The target is shikimate kinase from Alphaproteobacteria.

Target sequence: MTQSPNKKLAHKLRPKIDRPIVFVGLMGCGKSSLGKALAPLLGLEFFDADNEIEDAAGMSVSEIFEKYGEPEFRSLERRVFERLIDGEPKIIAAGGGAFAQDETRAVIKASAVSVWLKAKLDVLVSRTQKRSHRPILAGKNHREVLKRLLDERRPAYEQADLHLFSGPESIDKTLRVTLNKLHEYLQA

Starting binder: MEEIKKLLLESPAEALVKIQDGLLDKKYDYMDVLEAIRDVAGDNEAIQEVYKQIIEYYSFLYN

Folding the sequences together gives this model.
């Protein structure tokens, strides 16, 4: 039976992948969804860095922030990336703030392919509002917060090896663009 | 943080917004904010709710 076009592209690409691929970008841009869809096409494992941090700490991200604060979270985050980026091909979705951290960014850039998954602000707002059990930003303009975070982090995200745009389109189209851009990048 | 503690006692909803702004602008230290809220919360359910929402907000900013 003939494989889908994305499966054929993935088969062609897979032999060229010799190191981890890390998706970076603001919350709501679709890093985890894209990574979860991409990994099986390539026959690679998928890791959500925040889940790995939680496993290492034995507690949730919220509990880490409550008990230890941001510096401890960033230290755990860096160590998780140091462990995950071990030379073996795999797909990693980074938390929205990870690539903004100089030391973590240096680890990723040294030994992985970084991919900034860009999205329109309207898309980011829509996706993060729908996922909240409680409107966390109810006392705050959600769009304003996301715009400020994006503006603050853009200089870091721009340092990613590849830049992709994630629209409201189907996952299949986003996968095709991702596979093609990785193929182009890895031929160089 | 004395200004924030006073606002928490007077208007928890306004305090929530002010704290969120200060954290976003990096004007306030997160751990100092949590300590300040704990200092005045006691059994006040509205202030306890601000505490929970600030933890979730800060985690969101990171993510």
């Amino acid at each position: 039976m003939t494989q889908s076009p994305n499966k054929k592209l993935a088969h062609k690409l897979r032999p060229k992948i010799d190191r981890p691929i890390v998706f970076v970008g603001l919350m709501g841009c679709g890093k985890s969804s894209l990574g979860k869809a991409l990994a099986p096409l390539l026959g690679l494992e998928f890791f959500d860095a925040d889940n790995e941090i939680e496993d290492a700490a034995g507690m949730s991200v919220s509990e880490i922030f409550e008990k230890y604060g941001e510096p401890e979270f960033r230290s755990l985050e860096r160590r998780v990336f140091e462990r995950l980026i071990d030379g073996e091909p795999k797909i990693i979705a980074a938390g929205g703030g990870a690539f903004a951290q100089d030391e973590t960014r240096a680890v990723i850039k040294a030994s992985a392919v970084s991919v900034w998954l860009k999205a329109k602000l309207d898309v980011l707002v829509s996706r993060t509002q729908k996922r909240s059990h409680r409107p966390i930003l109810a006392g705050k303009n959600h769009r304003e917060v996301l715009k400020r975070l994006l503006d603050e982090r853009r200089p870091a995200y721009e340092q990613a090896d590849l830049h992709l745009f994630s629209g409201p389109e189907s996952i299949d189209k986003t996968l095709r663009v991702t596979l093609n851009k990785l193929h182009e990048y890895l031929q160089a | 943080m004395e200004e924030i503690k006073k606002l928490l006692l007077e208007s928890p909803a306004e305090a929530l917004v002010k704290i969120q702004d200060g954290l976003l602008d990096k004007k306030y230290d997160y751990m100092d904010v949590l300590e300040a809220i704990r200092d005045v919360a006691g059994d006040n359910e509205a202030i306890q709710e601000v505490y929970k929402q600030i933890i979730e907000y800060y985690s969101f900013l990171y993510n």

All structures and binding changes here come from computer predictions, not from lab measurements.

Q: Is it beneficial, detrimental or neutral to give the binder tryptophan in place of both Leu34 and Leu61, and glutamine in place of Glu56?

A: Detrimental, by prediction. These substitutions enlarge side chains in helices 3 and 4 and remove a charge. Neither this variant nor the starting design, our reference, docks convincingly, so contacts cannot explain the drop.

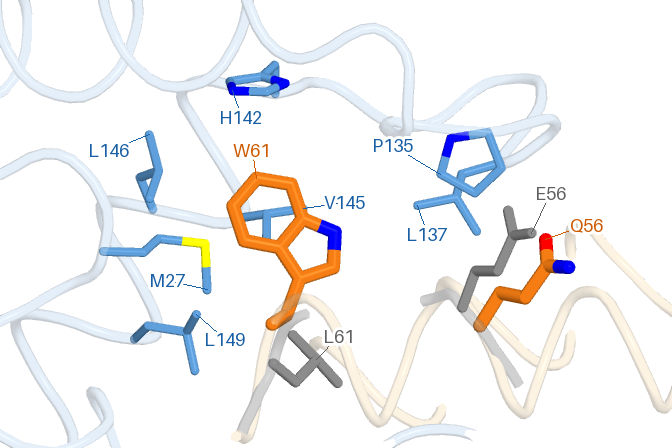
Binder substitutions Leu61Trp and Glu56Gln with target Met27, Leu137 and Leu149, showing old side chains in gray, new ones in orange and target residues in blue. Here and below, any dashes link polar atoms that lie close in one sampled model; the description keeps to bonds found in a majority of the models.

Q: Do glutamine in place of Lys26 and leucine in place of Phe60 weaken or strengthen the association?

A: They are predicted to weaken it. A binder loop loses a positive charge and helix 4 an aromatic ring, with placement still uncertain.

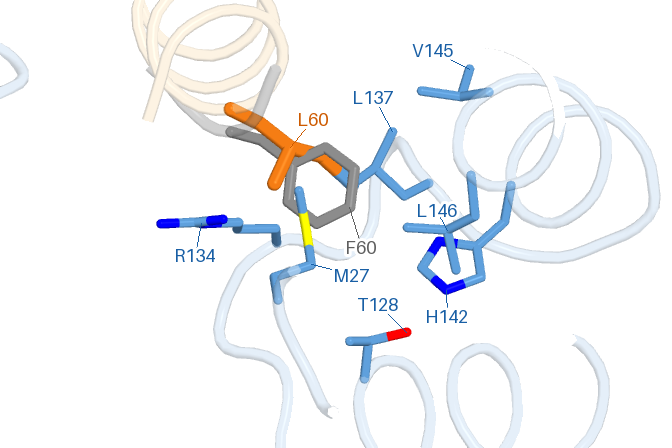
Phe60Leu with target Met27, Leu137 and Val145.

Q: Is binding lower or higher with asparagine in place of Ile55 and aspartate in place of Tyr62?

A: Lower, in the model. Helix 4 trades hydrophobic bulk for small polar groups, and no reliable pose emerges.

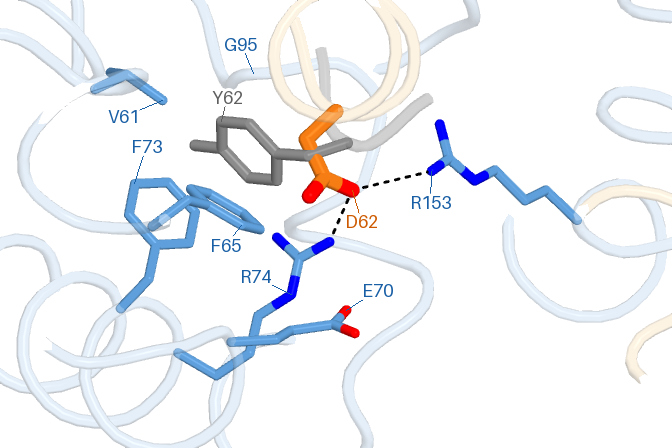
Tyr62Asp with target Phe65, Glu70 and Arg74.

Q: What's the verdict on proline in place of Asp25 and tyrosine in place of Phe60?

A: Neutral, with predicted binding about unchanged. Proline can disrupt helix 2, while tyrosine only adds a hydroxyl, but without a settled pose neither effect can be read.

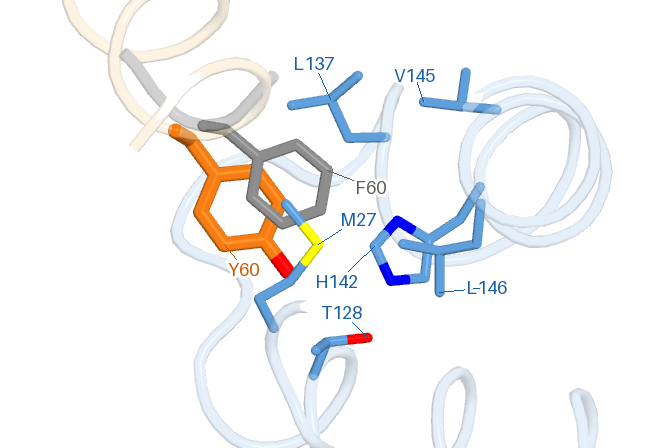
Phe60Tyr with target Met27, Thr128 and Leu137.

Q: Would a variant with valine in place of Ile55 and alanine in place of Phe60 beat the reference?

A: Probably not; the model has them even. Both helix 4 side chains shrink, and docking remains unresolved.

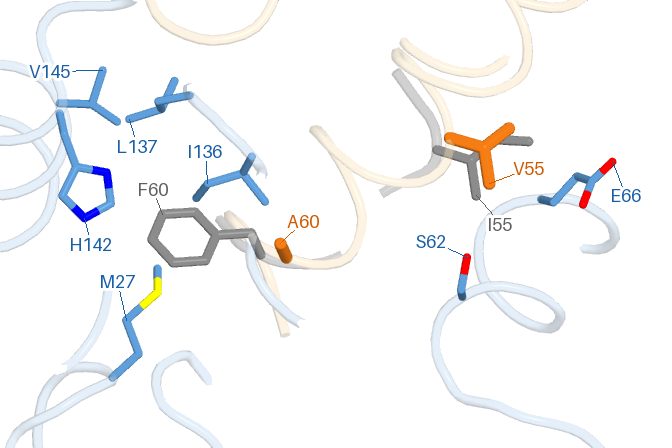
Phe60Ala and Ile55Val with target Met27, Ser62 and Glu66.

Q: Will the target be bound less tightly with glutamine in place of Asp25, methionine in place of Glu49 and lysine in place of Glu56?

A: Yes, less tightly, the model says. Helices 2 and 4 lose negative charge, though no dependable contacts link that to the result.

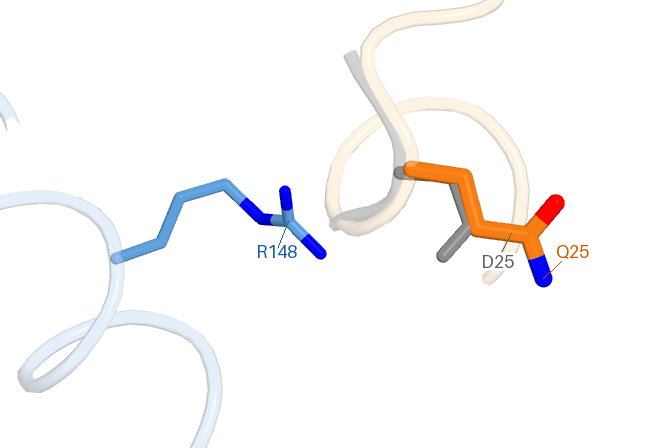
Asp25Gln with target Arg148, the old binder laid onto the new pose.

Q: Which label fits glutamate in place of Leu24, threonine in place of Tyr62 and aspartate in place of Asn63: beneficial, detrimental or neutral?

A: Detrimental, as computed. Adding acids in helix 2 and at the tail while removing a ring also leaves the pose undetermined.

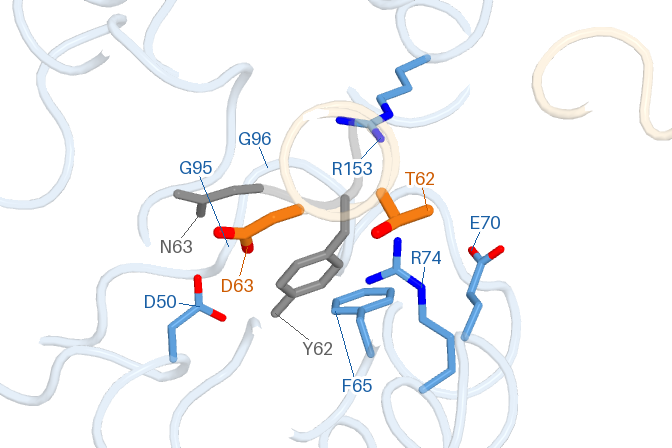
Tyr62Thr and Asn63Asp with target Asp50, Phe65 and Arg74.

Q: Do glutamate in place of Asp25, glutamine in place of Lys26 and aspartate in place of Tyr62 weaken or strengthen the association?

A: They weaken it in the model. The substitutions at 26 and 62 each appeared in an earlier losing variant, but neither is tested alone, and there is no trustworthy interface to inspect.

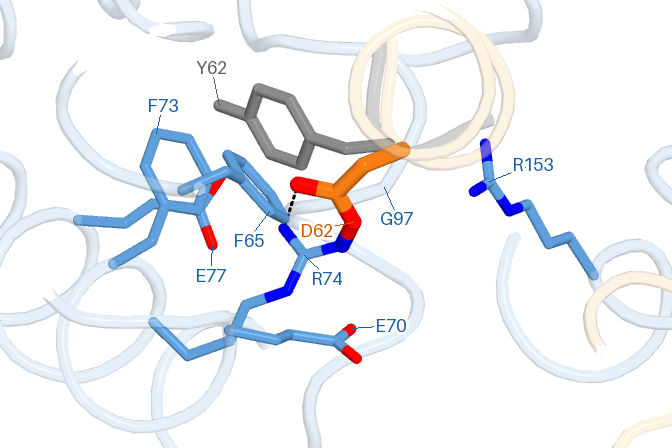
Tyr62Asp with target Phe65, Arg74 and Arg153.

Q: Is binding lower or higher with lysine in place of Val17, asparagine in place of Leu24 and phenylalanine in place of Tyr51?

A: Neither; predicted binding is essentially the same. A defined pose does appear. In helix 2, Asn24 rests against target Arg148 and hydrogen bonds to it, while Lys17 finds no lasting partner. In helix 4, Phe51 lies against target Glu66. These contacts bring no clear gain, so the starting design remains the reference.

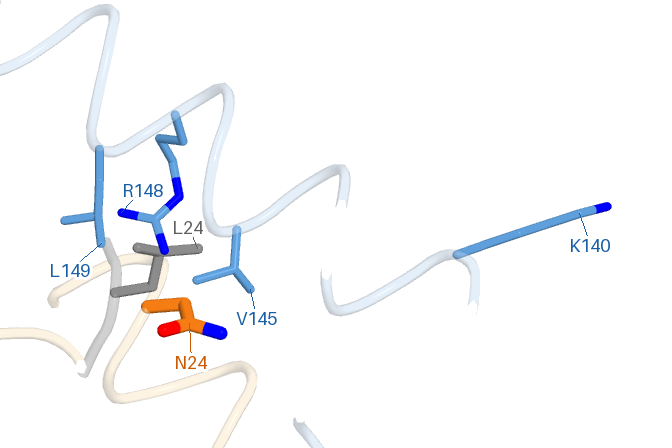
Leu24Asn with target Val145, Arg148 and Leu149.

Q: What's the verdict on lysine in place of Glu56 and tyrosine in place of Asn63?

A: Unfavorable, with weaker predicted binding. A charge flips in helix 4 and the tail grows bulkier, with no credible pose to show which matters.

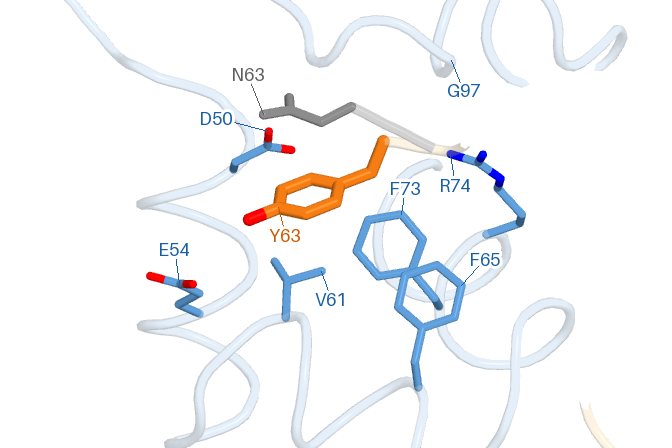
Asn63Tyr with target Asp50, Phe73 and Arg74.

Q: Would a variant with tyrosine in place of Gln20 and serine in place of Asn63 beat the reference?

A: Most likely yes, by a wide predicted margin. The binder now docks, with Ser63 tucked against target Phe73 and a backbone hydrogen bond joining it to target Arg74. Tyr20, in helix 2, makes no consistent contact. A small terminal side chain may let the backbone approach the arginine, although the substitutions are not separated. Both carry forward into the new reference.

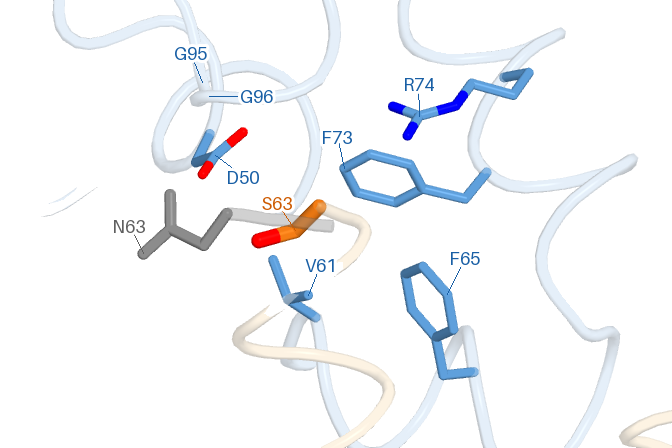
Asn63Ser with target Phe65, Phe73 and Arg74.

Q: Will the target be bound less tightly with lysine in place of Ser59, methionine in place of Tyr62 and asparagine in place of Ser63?

A: Yes, far less tightly, according to the model, and the defined pose disappears. In the reference, binder Ser59 hydrogen bonds to target Ser62, binder Ser59 and Tyr62 both lean on target Phe65, and Ser63 meets target Phe73 and Arg74. Longer side chains at the serine positions may not fit, and methionine lacks a ring to set against Phe65. Any of these could be responsible.

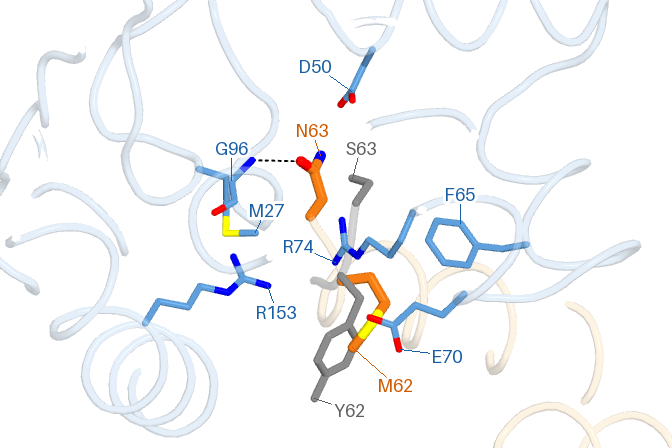
Ser63Asn and Tyr62Met with target Phe65, Glu70 and Arg74.

Q: Are alanine in place of Val17, glutamine in place of Tyr20 and tyrosine in place of Phe60 beneficial, detrimental or neutral?

A: Beneficial, with a large predicted gain. Phe60 lay against target Met27, Thr128 and Arg131; Tyr60 keeps Met27 and reaches the hydrophobic loop residues Ile136 and Leu137. Ala17 gives up valine's contacts with target Leu137 and Ala138, while the restored Gln20 only grazes that loop.

Elsewhere, binder Lys26 gains a salt bridge to target Glu152. Binder Tyr57 swaps a hydrogen bond to target His142 for packing against Ile136, and binder Leu24 swaps its backbone hydrogen bond with target Arg148 for packing.

Perhaps the smaller alanine lets the target loop settle against the binder's rings. Tyr60 cannot take sole credit, and it brought no gain earlier alongside Pro25. Tyr20 appears dispensable. This variant becomes the reference.

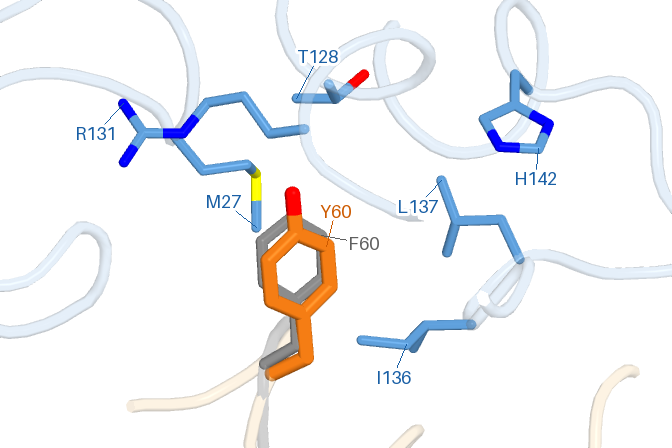
Phe60Tyr with target Met27, Ile136 and Leu137.

Q: Do aspartate in place of Ala17, threonine in place of Gln20 and valine in place of Tyr62 weaken or strengthen the association?

A: They weaken it sharply in the model. Asp17 and Thr20 merely brush target Asn141 and Ile136, respectively. Val62 keeps tyrosine's links to target Phe65 and Arg74 and adds Glu70 and Arg153, but loses Leu149. Binder Tyr60 also slips off target Ile136, and binder Leu24 off Arg148. Valine may be too short to span Phe65 and Leu149, though a charge near the hydrophobic loop could also hurt.

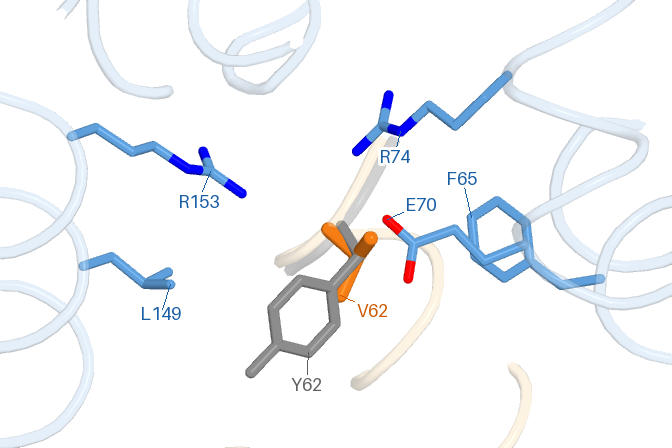
Tyr62Val with target Phe65, Leu149 and Arg153.

Q: Is binding lower or higher with serine in place of Gln20 and phenylalanine in place of Tyr57?

A: Neither; the predictions are about level. Ser20 turns a glancing contact with target Lys140 into a hydrogen bond. Phe57, in helix 4, keeps target Ile136 and Leu137 and adds Pro135, suggesting the ring matters more than the hydroxyl. Binder Leu24 loses its packing with target Arg148. The reference stays.

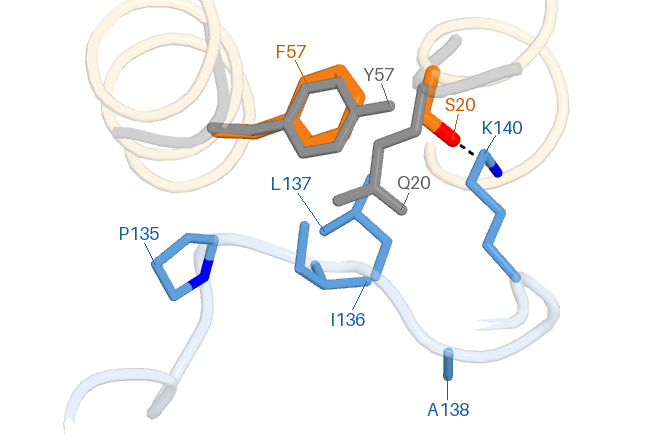
Tyr57Phe and Gln20Ser with target Pro135, Ile136, Leu137 and Lys140.

Q: What's the verdict on lysine in place of Ser59, phenylalanine in place of Tyr60 and methionine in place of Tyr62?

A: Very unfavorable, with much weaker predicted binding. Lys59 loses serine's hydrogen bond to target Ser62 and its contact with Phe65. Met62 keeps Phe65 but loses target Leu149 and the backbone bond to Arg74. Phe60 leaves target Ile136 for residues including Val145 and Leu146. Binder Tyr30, Tyr51 and Ile55 also lose contacts along the target helix bearing Ser62, Phe65 and Glu66.

Lys59 and Met62 have now shared two large drops, this time with Ser63 intact. That suggests one or both unseat the binder from this helix.

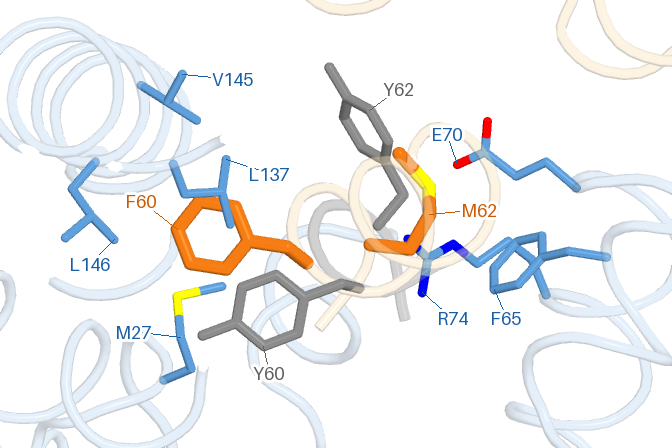
Tyr60Phe and Tyr62Met with target Met27, Phe65 and Leu137.

The best design overall carries alanine in place of Val17, tyrosine in place of Phe60 and serine in place of Asn63. It has a confidently modelled interface and far better predicted binding than the start.

Final binder: MEEIKKLLLESPAEALAKIQDGLLDKKYDYMDVLEAIRDVAGDNEAIQEVYKQIIEYYSYLYS

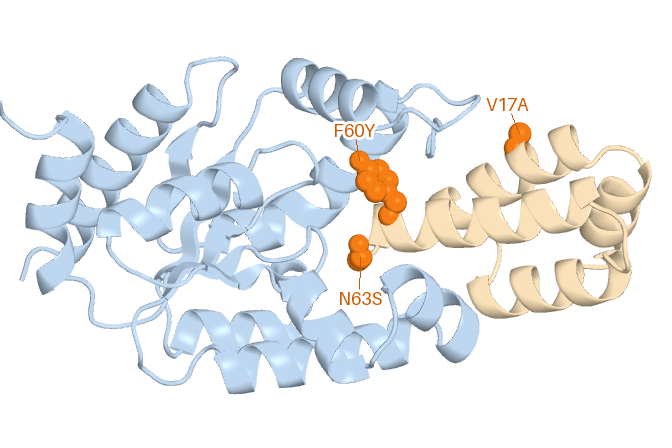
The final complex, with the target pale blue, the binder pale orange and side chains that differ from the start as orange spheres.

The predictions favor a binder anchored by helix 4 and its tail. They favor rings at 57 and 60 against target Ile136 and Leu137, with tyrosine at 60 also meeting Met27, and tyrosine at 62 spanning target Phe65 and Leu149. Small serines suit 59, beside target Ser62, and 63, beside target Phe73 and Arg74. Binder Leu61 covers target Val145 and Leu149, while binder Tyr30, Tyr51, Ile55 and Tyr58 line the target stretch from Ser62 to Glu70.

Complementary charges complete the modelled interface: binder Asp21, Asp25 and Lys26 pair with target Lys140, Arg148 and Glu152, respectively. Alanine suits 17, and 20 appears tolerant. The predictions argue against lengthening the serines or removing the ring at 62, though these substitutions were only tested in combinations.